# A nanobody against bacterial PurS

The surface covered by this nanobody lay across strands of PurS, a subunit of bacterial phosphoribosylformylglycinamidine synthase. It took in a helical face on one side and a charged loop on the other.

Target sequence: MMVTVTFCSFALSLFCFSPMKYIAEIDIMPQKEILDPQGKAVKLGLHNLHMDTIDNVRIGKHIRLEVEADSEVQARETVDSACRQLLANLIMEEYSFSLHTA

Starting nanobody: EVQLQASGGGLVQAGGSLRLSCAASRSLYEMREMGWYRQAPGKQRELVASIRLSGRTTYPDSVKGRFAISRDNAENTVYLQMNSLKPEDTAVYYCNTRTSYGEDFWGQGTQVTVSS

Predicted structure:
Amino acid sequence: MMVTVTFCSFALSLFCFSPMKYIAEIDIMPQKEILDPQGKAVKLGLHNLHMDTIDNVRIGKHIRLEVEADSEVQARETVDSACRQLLANLIMEEYSFSLHTA
Amino acid sequence: EVQLQASGGGLVQAGGSLRLSCAASRSLYEMREMGWYRQAPGKQRELVASIRLSGRTTYPDSVKGRFAISRDNAENTVYLQMNSLKPEDTAVYYCNTRTSYGEDFWGQGTQVTVSS
Repeated sequence: MMVTVTFCSFALSLFCFSPMKYIAEIDIMPQKEILDPQGKAVKLGLHNLHMDTIDNVRIGKHIRLEVEADSEVQARETVDSACRQLLANLIMEEYSFSLHTA
Repeated sequence: EVQLQASGGGLVQAGGSLRLSCAASRSLYEMREMGWYRQAPGKQRELVASIRLSGRTTYPDSVKGRFAISRDNAENTVYLQMNSLKPEDTAVYYCNTRTSYGEDFWGQGTQVTVSS
């Protein structure tokens, strides 16, 4: 997005507010109480390779995304909303994330 | 490294209330799950309440309906509201967090004493 071009506005707002770009590092894992078929399949595969001391394998996903926001607080709220509405299945998964400026 | 600072303990009469606070040194959005545990002398540490970032809470039957966990993401603080306290709730209360990588961090305890 062409951020710096579109946000200059009138009079008392002669200051152009350029949204900051933030990077979110999102971790999504199956809830500890929920069967994880991917983890069970990986554990089986590792045991077939004779790595029998490996146990309790859990598989999740890491999502890196960029978000434009007026503040770090707003960015966190946007990422949290994305996780709740789409990125995580809150019936089966749990999430956490960290945020840093781009 | 997450540092957790628990506070709000004290002496209270049976039937009374206390509110514990746990302040975290980093954003609560980085904490997959936060919780309160307690340990009475001679007993094992036990879960009292937990809350996930999603808002999902868990309570054992012994405190369900009397205790409520909540979080304030803006203040990086988790609370435990304890109502209808009983002498059996007497213990050292610890707050805990679990990161997305399974690391556990513990705060120092705060003593709660309920007199009959």

Residues are numbered sequentially along each chain, without an antibody numbering scheme. All structures and effects described here were computed from predicted interfaces, and none was measured. Each variant was compared with the parent sequence, meaning the best design up to that point. All edits were made in the binder.

## CDR1 and the strand around target Phe97

The Glu30Asp mutant showed diminished predicted binding. In CDR1, Glu30 had rested against target Ser98. The shorter aspartate kept that contact and added a backbone-to-backbone hydrogen bond with target Phe97, which binder Leu53 now also touched. These added contacts did not explain the loss, and Glu30 stayed.

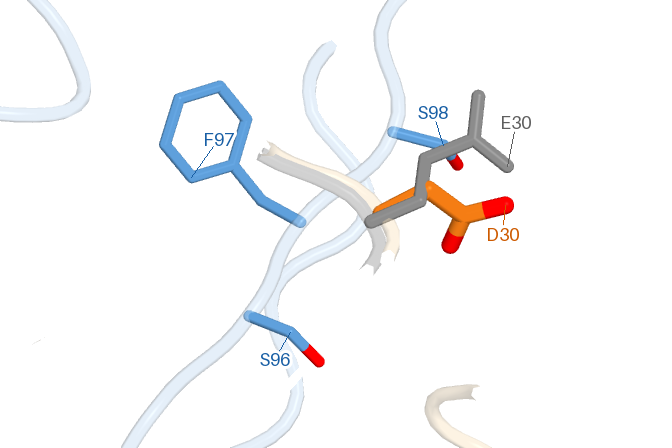
Glu30Asp beside target Ser96, Phe97 and Ser98, with the old side chain gray, the new one orange and target residues blue. Throughout, dashed lines are the polar contacts of just the one model drawn; a bond that most other predictions lack is treated as absent in the text.

The computed read on Met31Leu was probably no real difference in affinity. Met31 had only grazed target Ser96, and leucine made no consistent contact, so little seemed to be at stake in this nonpolar swap. Elsewhere, binder Arg52 met target Lys32 and binder Arg32 left target Glu94. The edit was not kept.

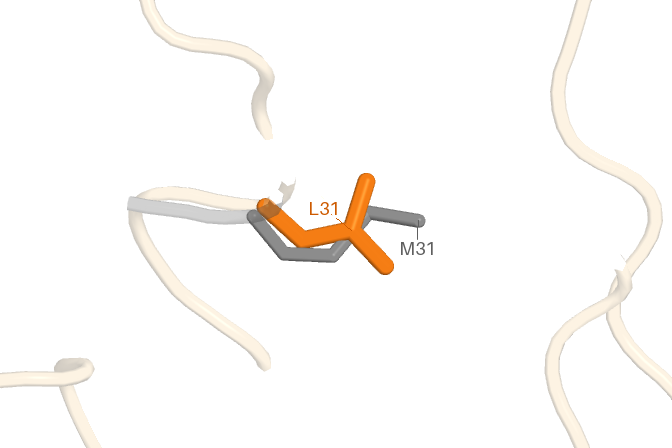
Met31Leu, with no target residue near enough to be drawn.

Tyr29Leu with Leu53Arg gave a much worse predicted binder, which could not be placed reliably on the target. Tyr29 had lain against target Arg76, Asp80 and Phe97, pairing its backbone with that of Phe97. In CDR2, Leu53 had touched target Tyr95 and hydrogen-bonded through its backbone to target Arg84. Losing the broad ring or bringing a positive charge near Arg84 could each have been costly, and the pair was dropped.

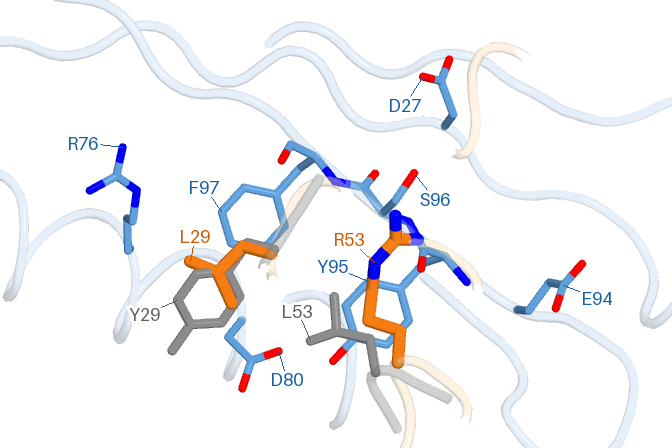
Tyr29Leu and Leu53Arg laid onto the parent's pose, near target Arg76, Asp80, Tyr95 and Phe97.

Glu30His, as modeled, appeared to impair binding severely and was rejected. The contact of Glu30 with target Ser98 gave way to an uncertain binding position. Since aspartate had also fallen short, glutamate's reach may have mattered here along with its charge.

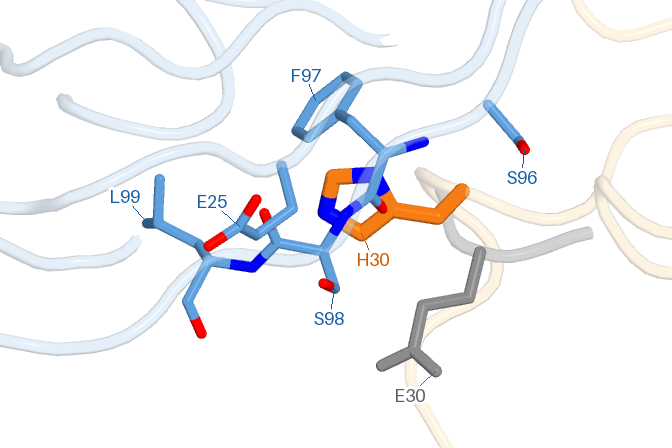
Glu30His laid onto the parent's pose, near target Glu25, Phe97, Ser98 and Leu99.

## The charged loop and the CDR2 contact with target Tyr95

Glu30Arg with Arg52Lys was predicted to be strongly unfavorable for binding, and no dependable complex emerged. The first edit reversed the charge beside target Ser98. The second replaced a CDR2 arginine that had hydrogen-bonded to target Gln31 and formed salt bridges with target Glu33 and Glu94. Lysine keeps the charge but lacks arginine's broad hydrogen-bonding head. The two effects could not be separated, and neither edit was kept.

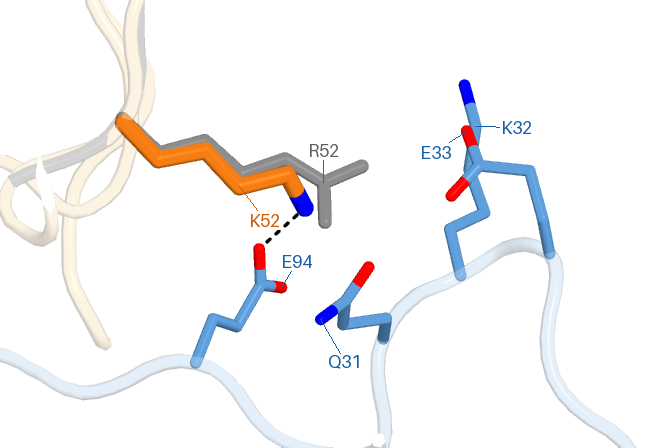
Arg52Lys near target Gln31, Lys32, Glu33 and Glu94.

In the Glu33Pro mutant, predicted binding was diminished. The binder's Glu33, in CDR1, had formed a salt bridge with target Lys32, whereas the variant's placement was uncertain. Proline removes the charge and restricts the backbone, and either change might have unsettled the interface. Glu33 was retained.

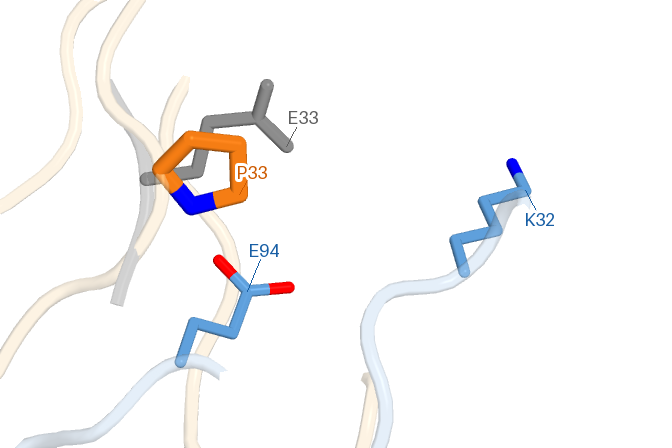
Glu33Pro near target Lys32 and Glu94.

For Leu53Pro, the prediction was a probable loss in affinity. Proline still touched target Tyr95 and also reached target Glu94, but the backbone hydrogen bond to target Arg84 disappeared. Its rigid ring may have bent CDR2 away from the shape that this bond needed. The parent sequence stood.

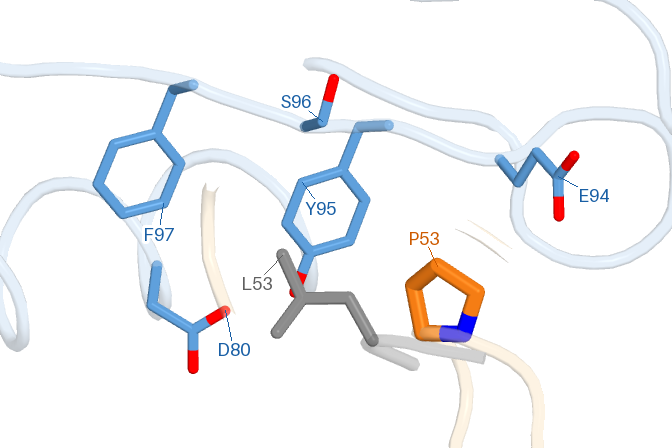
Leu53Pro near target Glu94, Tyr95 and Phe97.

Met31His with Leu53Gln made a far worse binder in the models, with no trustworthy placement. Both edits put polar groups where nonpolar side chains had been, one at the margin by target Ser96 and one against target Tyr95. Glutamine may have suited that aromatic neighbor poorly, but the histidine could also have been responsible. Both were discarded.

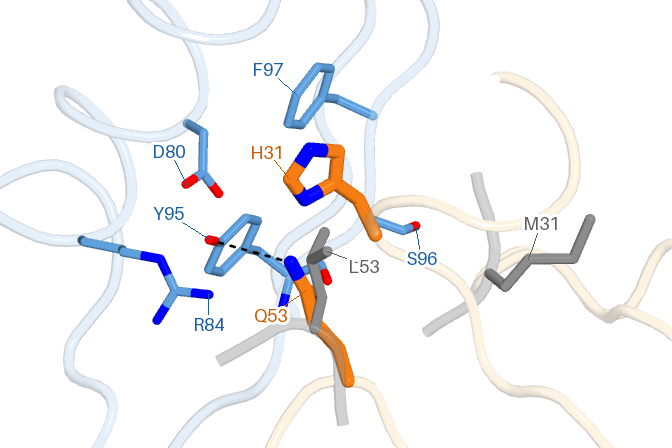
Leu53Gln and Met31His near target Arg84, Tyr95, Ser96 and Phe97.

## Along the strand toward the helical face

When Met31Phe was modeled, it appeared to enhance binding. Like methionine, phenylalanine only brushed target Ser96, so the contacts offered no explanation. The ring may have supported the shape of CDR1 in a way that leucine had not. This variant became the parent sequence.

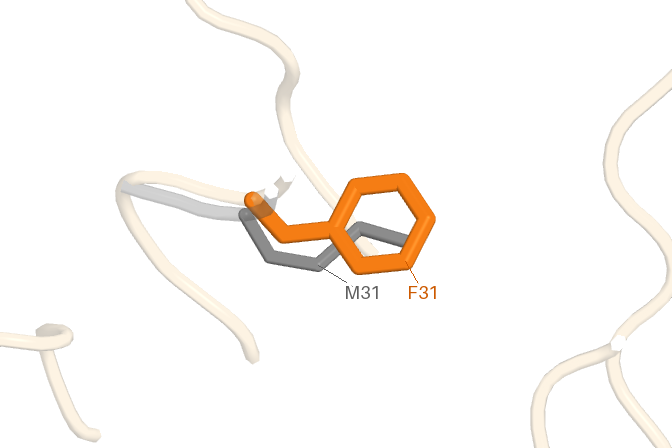
Met31Phe, with no target residue within drawing range.

Leu53Ile was computed to be unfavorable for binding and was not adopted. Isoleucine preserved both the contact with target Tyr95 and the backbone bond to target Arg84, although binder Ser100 in CDR3 no longer rested against target Asp27. The local contacts did not account for the result. Branching close to the backbone may have been awkward at this position.

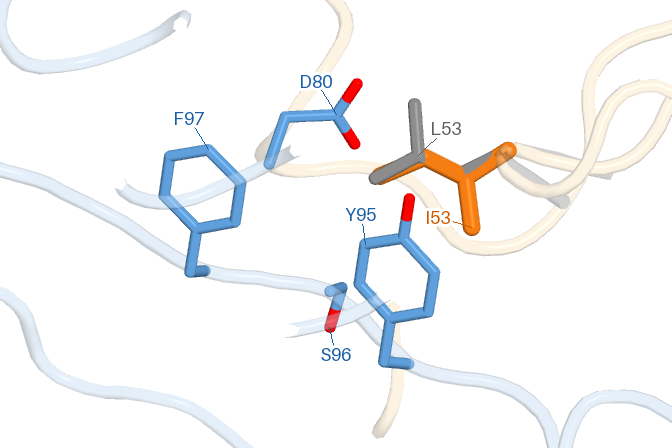
Leu53Ile near target Asp80, Tyr95, Ser96 and Phe97.

The double mutant Tyr29Lys and Tyr101Phe had greatly diminished predicted binding, and its position on the target was unresolved. Lysine replaced the ring that had spanned target Arg76, Asp80 and Phe97. In CDR3, Tyr101 lost its hydroxyl, though it had made only slight contact with target Asp27 in this parent. The more extensive contacts of Tyr29 made its loss the likelier cause, but this was not isolated. Both tyrosines stayed.

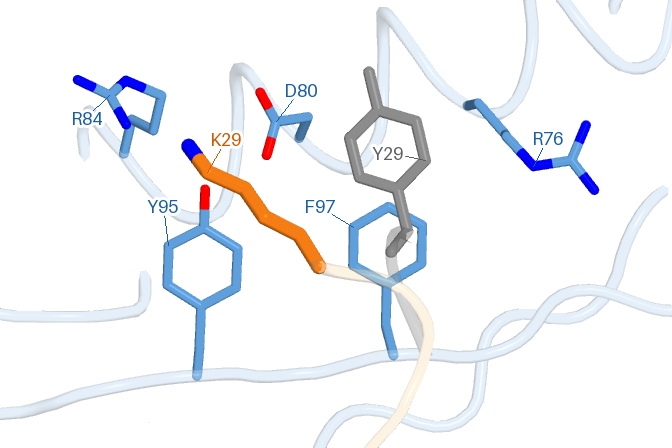
Tyr29Lys near target Arg76, Asp80, Arg84 and Phe97.

## The patch around target Glu94

The modeled read on Arg52His with Arg98Tyr was probably a loss in affinity. Histidine traded the salt bridges to target Glu33 and Glu94 for a hydrogen bond to Glu94, and tyrosine at CDR3 position 98 found no lasting partner. Both arginines had sat near the like charge of target Lys32, but any relief from removing them was apparently outweighed. Binder Tyr101 gained a hydrogen bond to target Asp27, while binder Arg56 lost one to the backbone of target Leu90. The pair was set aside.

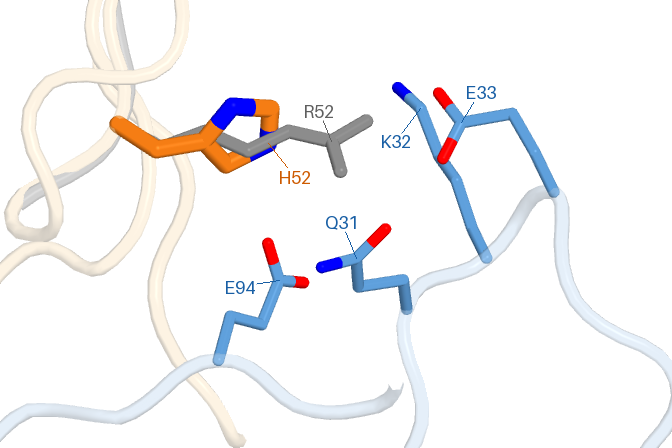
Arg52His near target Gln31, Lys32, Glu33 and Glu94.

Arg32Met produced a better predicted binder. In the parent sequence, this CDR1 arginine had leaned on target Glu94 without forming a salt bridge. Methionine spread across target Asp27, Ile28, Met29, Glu94 and Tyr95, suggesting that a flexible, uncharged chain fitted the strand surface better. Binder Arg98 also gained a salt bridge to target Glu94, though the Glu33 residues of the two chains came close together. The edit was carried forward.

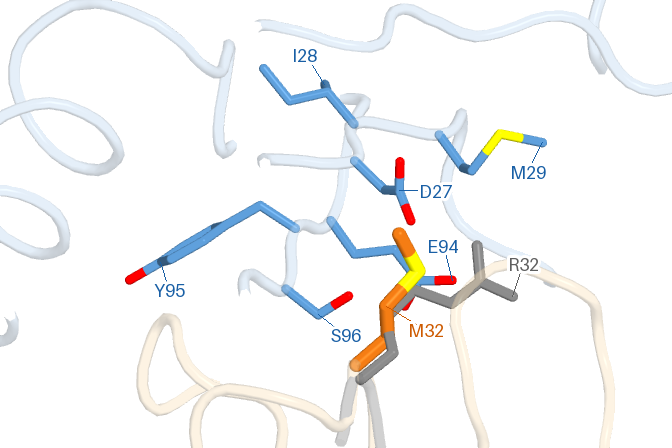
Arg32Met among target Asp27, Ile28, Met29, Glu94 and Tyr95.

Modeled together, Arg52Tyr and Leu53Ala appeared to enhance binding. Tyrosine stayed against target Glu94 but gave up arginine's salt bridges. Alanine, despite its size, held both the contact with target Tyr95 and the backbone bond to target Arg84. In CDR1, Ser27 now touched and hydrogen-bonded to target Arg76, and Tyr29 hydrogen-bonded to target Asp80.

Binder Met32 lost target Ile28, binder Arg98 lost its salt bridge, and the two Glu33 residues separated. The binder may have settled closer to the helical face, though neither edit could be credited alone. Both entered the parent sequence.

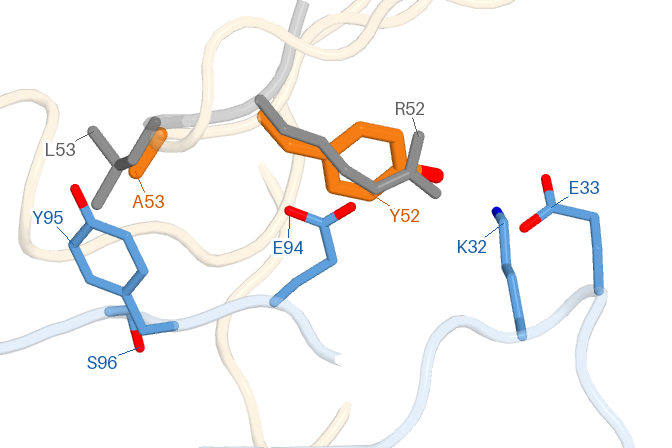
Arg52Tyr and Leu53Ala near target Lys32, Glu33, Glu94 and Tyr95.

## From target Asp27 to the charged loop

Ser100Tyr was neutral for predicted binding. In CDR3, Ser100 had touched target Asp27 and hydrogen-bonded to it. Tyrosine lost that bond but lay across target Asp27 and Met29, while binder Met32 lost contact with Asp27. The gains and losses seemed to cancel, and serine was kept.

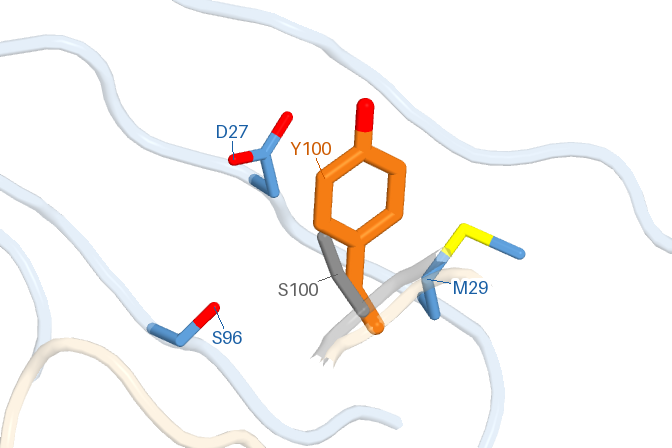
Ser100Tyr near target Asp27, Met29 and Ser96.

Predicted binding was sharply diminished in the Arg56Leu mutant. In CDR2, Arg56 had lain against target Gln31 and formed salt bridges with target Glu33 and Glu94, whereas leucine made no stable contact. The hydrogen bonds from CDR1 to target Arg76 and Asp80 also vanished. Binder Met32 regained target Ile28 and binder Arg98 bridged to target Glu94, without making up the loss. With Arg52 already replaced, Arg56 had probably been the main partner for these acids, and it was retained.

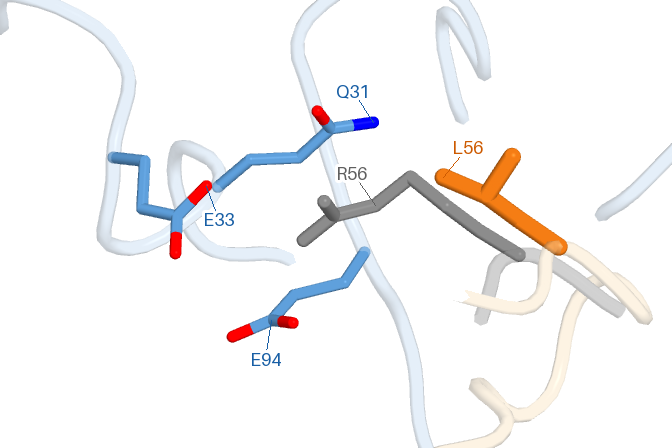
Arg56Leu near target Gln31, Glu33 and Glu94.

For Met32Phe with Tyr52Arg, the models pointed to a probable loss in affinity. Phenylalanine kept methionine's contacts and added target Ser96. The restored arginine still touched target Glu94 and formed a salt bridge with target Glu33, but sat near the positive charge of target Lys32. Both it and binder Arg56 hydrogen-bonded to target Gln31.

In CDR1, however, Ser27 no longer rested against target Arg76, Tyr29 lost its bond to target Asp80, and Glu30 lost its backbone bond with target Phe97. Either edit might have shifted the binder away from that side, and neither was kept.

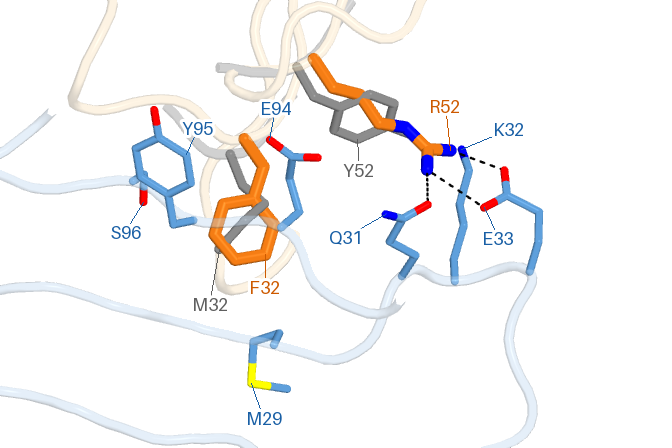
Met32Phe and Tyr52Arg near target Met29, Gln31, Lys32, Glu33, Glu94 and Ser96.

## What the target wanted from a binder

The best design carried Met31Phe, Arg32Met, Arg52Tyr and Leu53Ala. It was predicted to bind far better than the starting nanobody, with a confidently modeled interface.

Final sequence: EVQLQASGGGLVQAGGSLRLSCAASRSLYEFMEMGWYRQAPGKQRELVASIYASGRTTYPDSVKGRFAISRDNAENTVYLQMNSLKPEDTAVYYCNTRTSYGEDFWGQGTQVTVSS

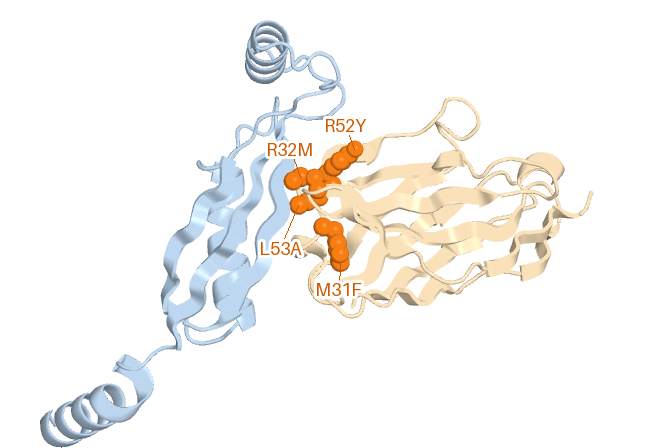
The whole final complex, with the target pale blue, the binder pale orange and the side chains that differ from the start as orange spheres.

Along the strands and helical face, the predictions favored binder Tyr29 against target Arg76, Asp80 and Phe97, with Glu30 beside target Ser98 and both backbones bonded to Phe97. Tyr29 was only ever replaced alongside another edit, so its case rested largely on its contacts. Binder position 32 did better with flexible, nonpolar methionine than with arginine, and position 31 preferred phenylalanine for reasons the contacts did not reveal.

At the charged loop, the predictions favored binder Arg56 facing target Glu33 and Glu94, and binder Glu33 facing target Lys32. Tyrosine at binder position 52 and a small alanine at 53 worked as a pair, preserving the backbone bond to target Arg84. Binder position 100 accepted either serine or tyrosine beside target Asp27.

The edits to avoid, by these predictions, were aspartate or histidine at 30, proline at 33 or 53, isoleucine at 53 and leucine at 56. Variants with a polar or charged side chain at 53 also fared poorly, though each carried another edit. Added contacts did not reliably improve predicted binding, particularly when the hold of CDR1 on the helical face loosened.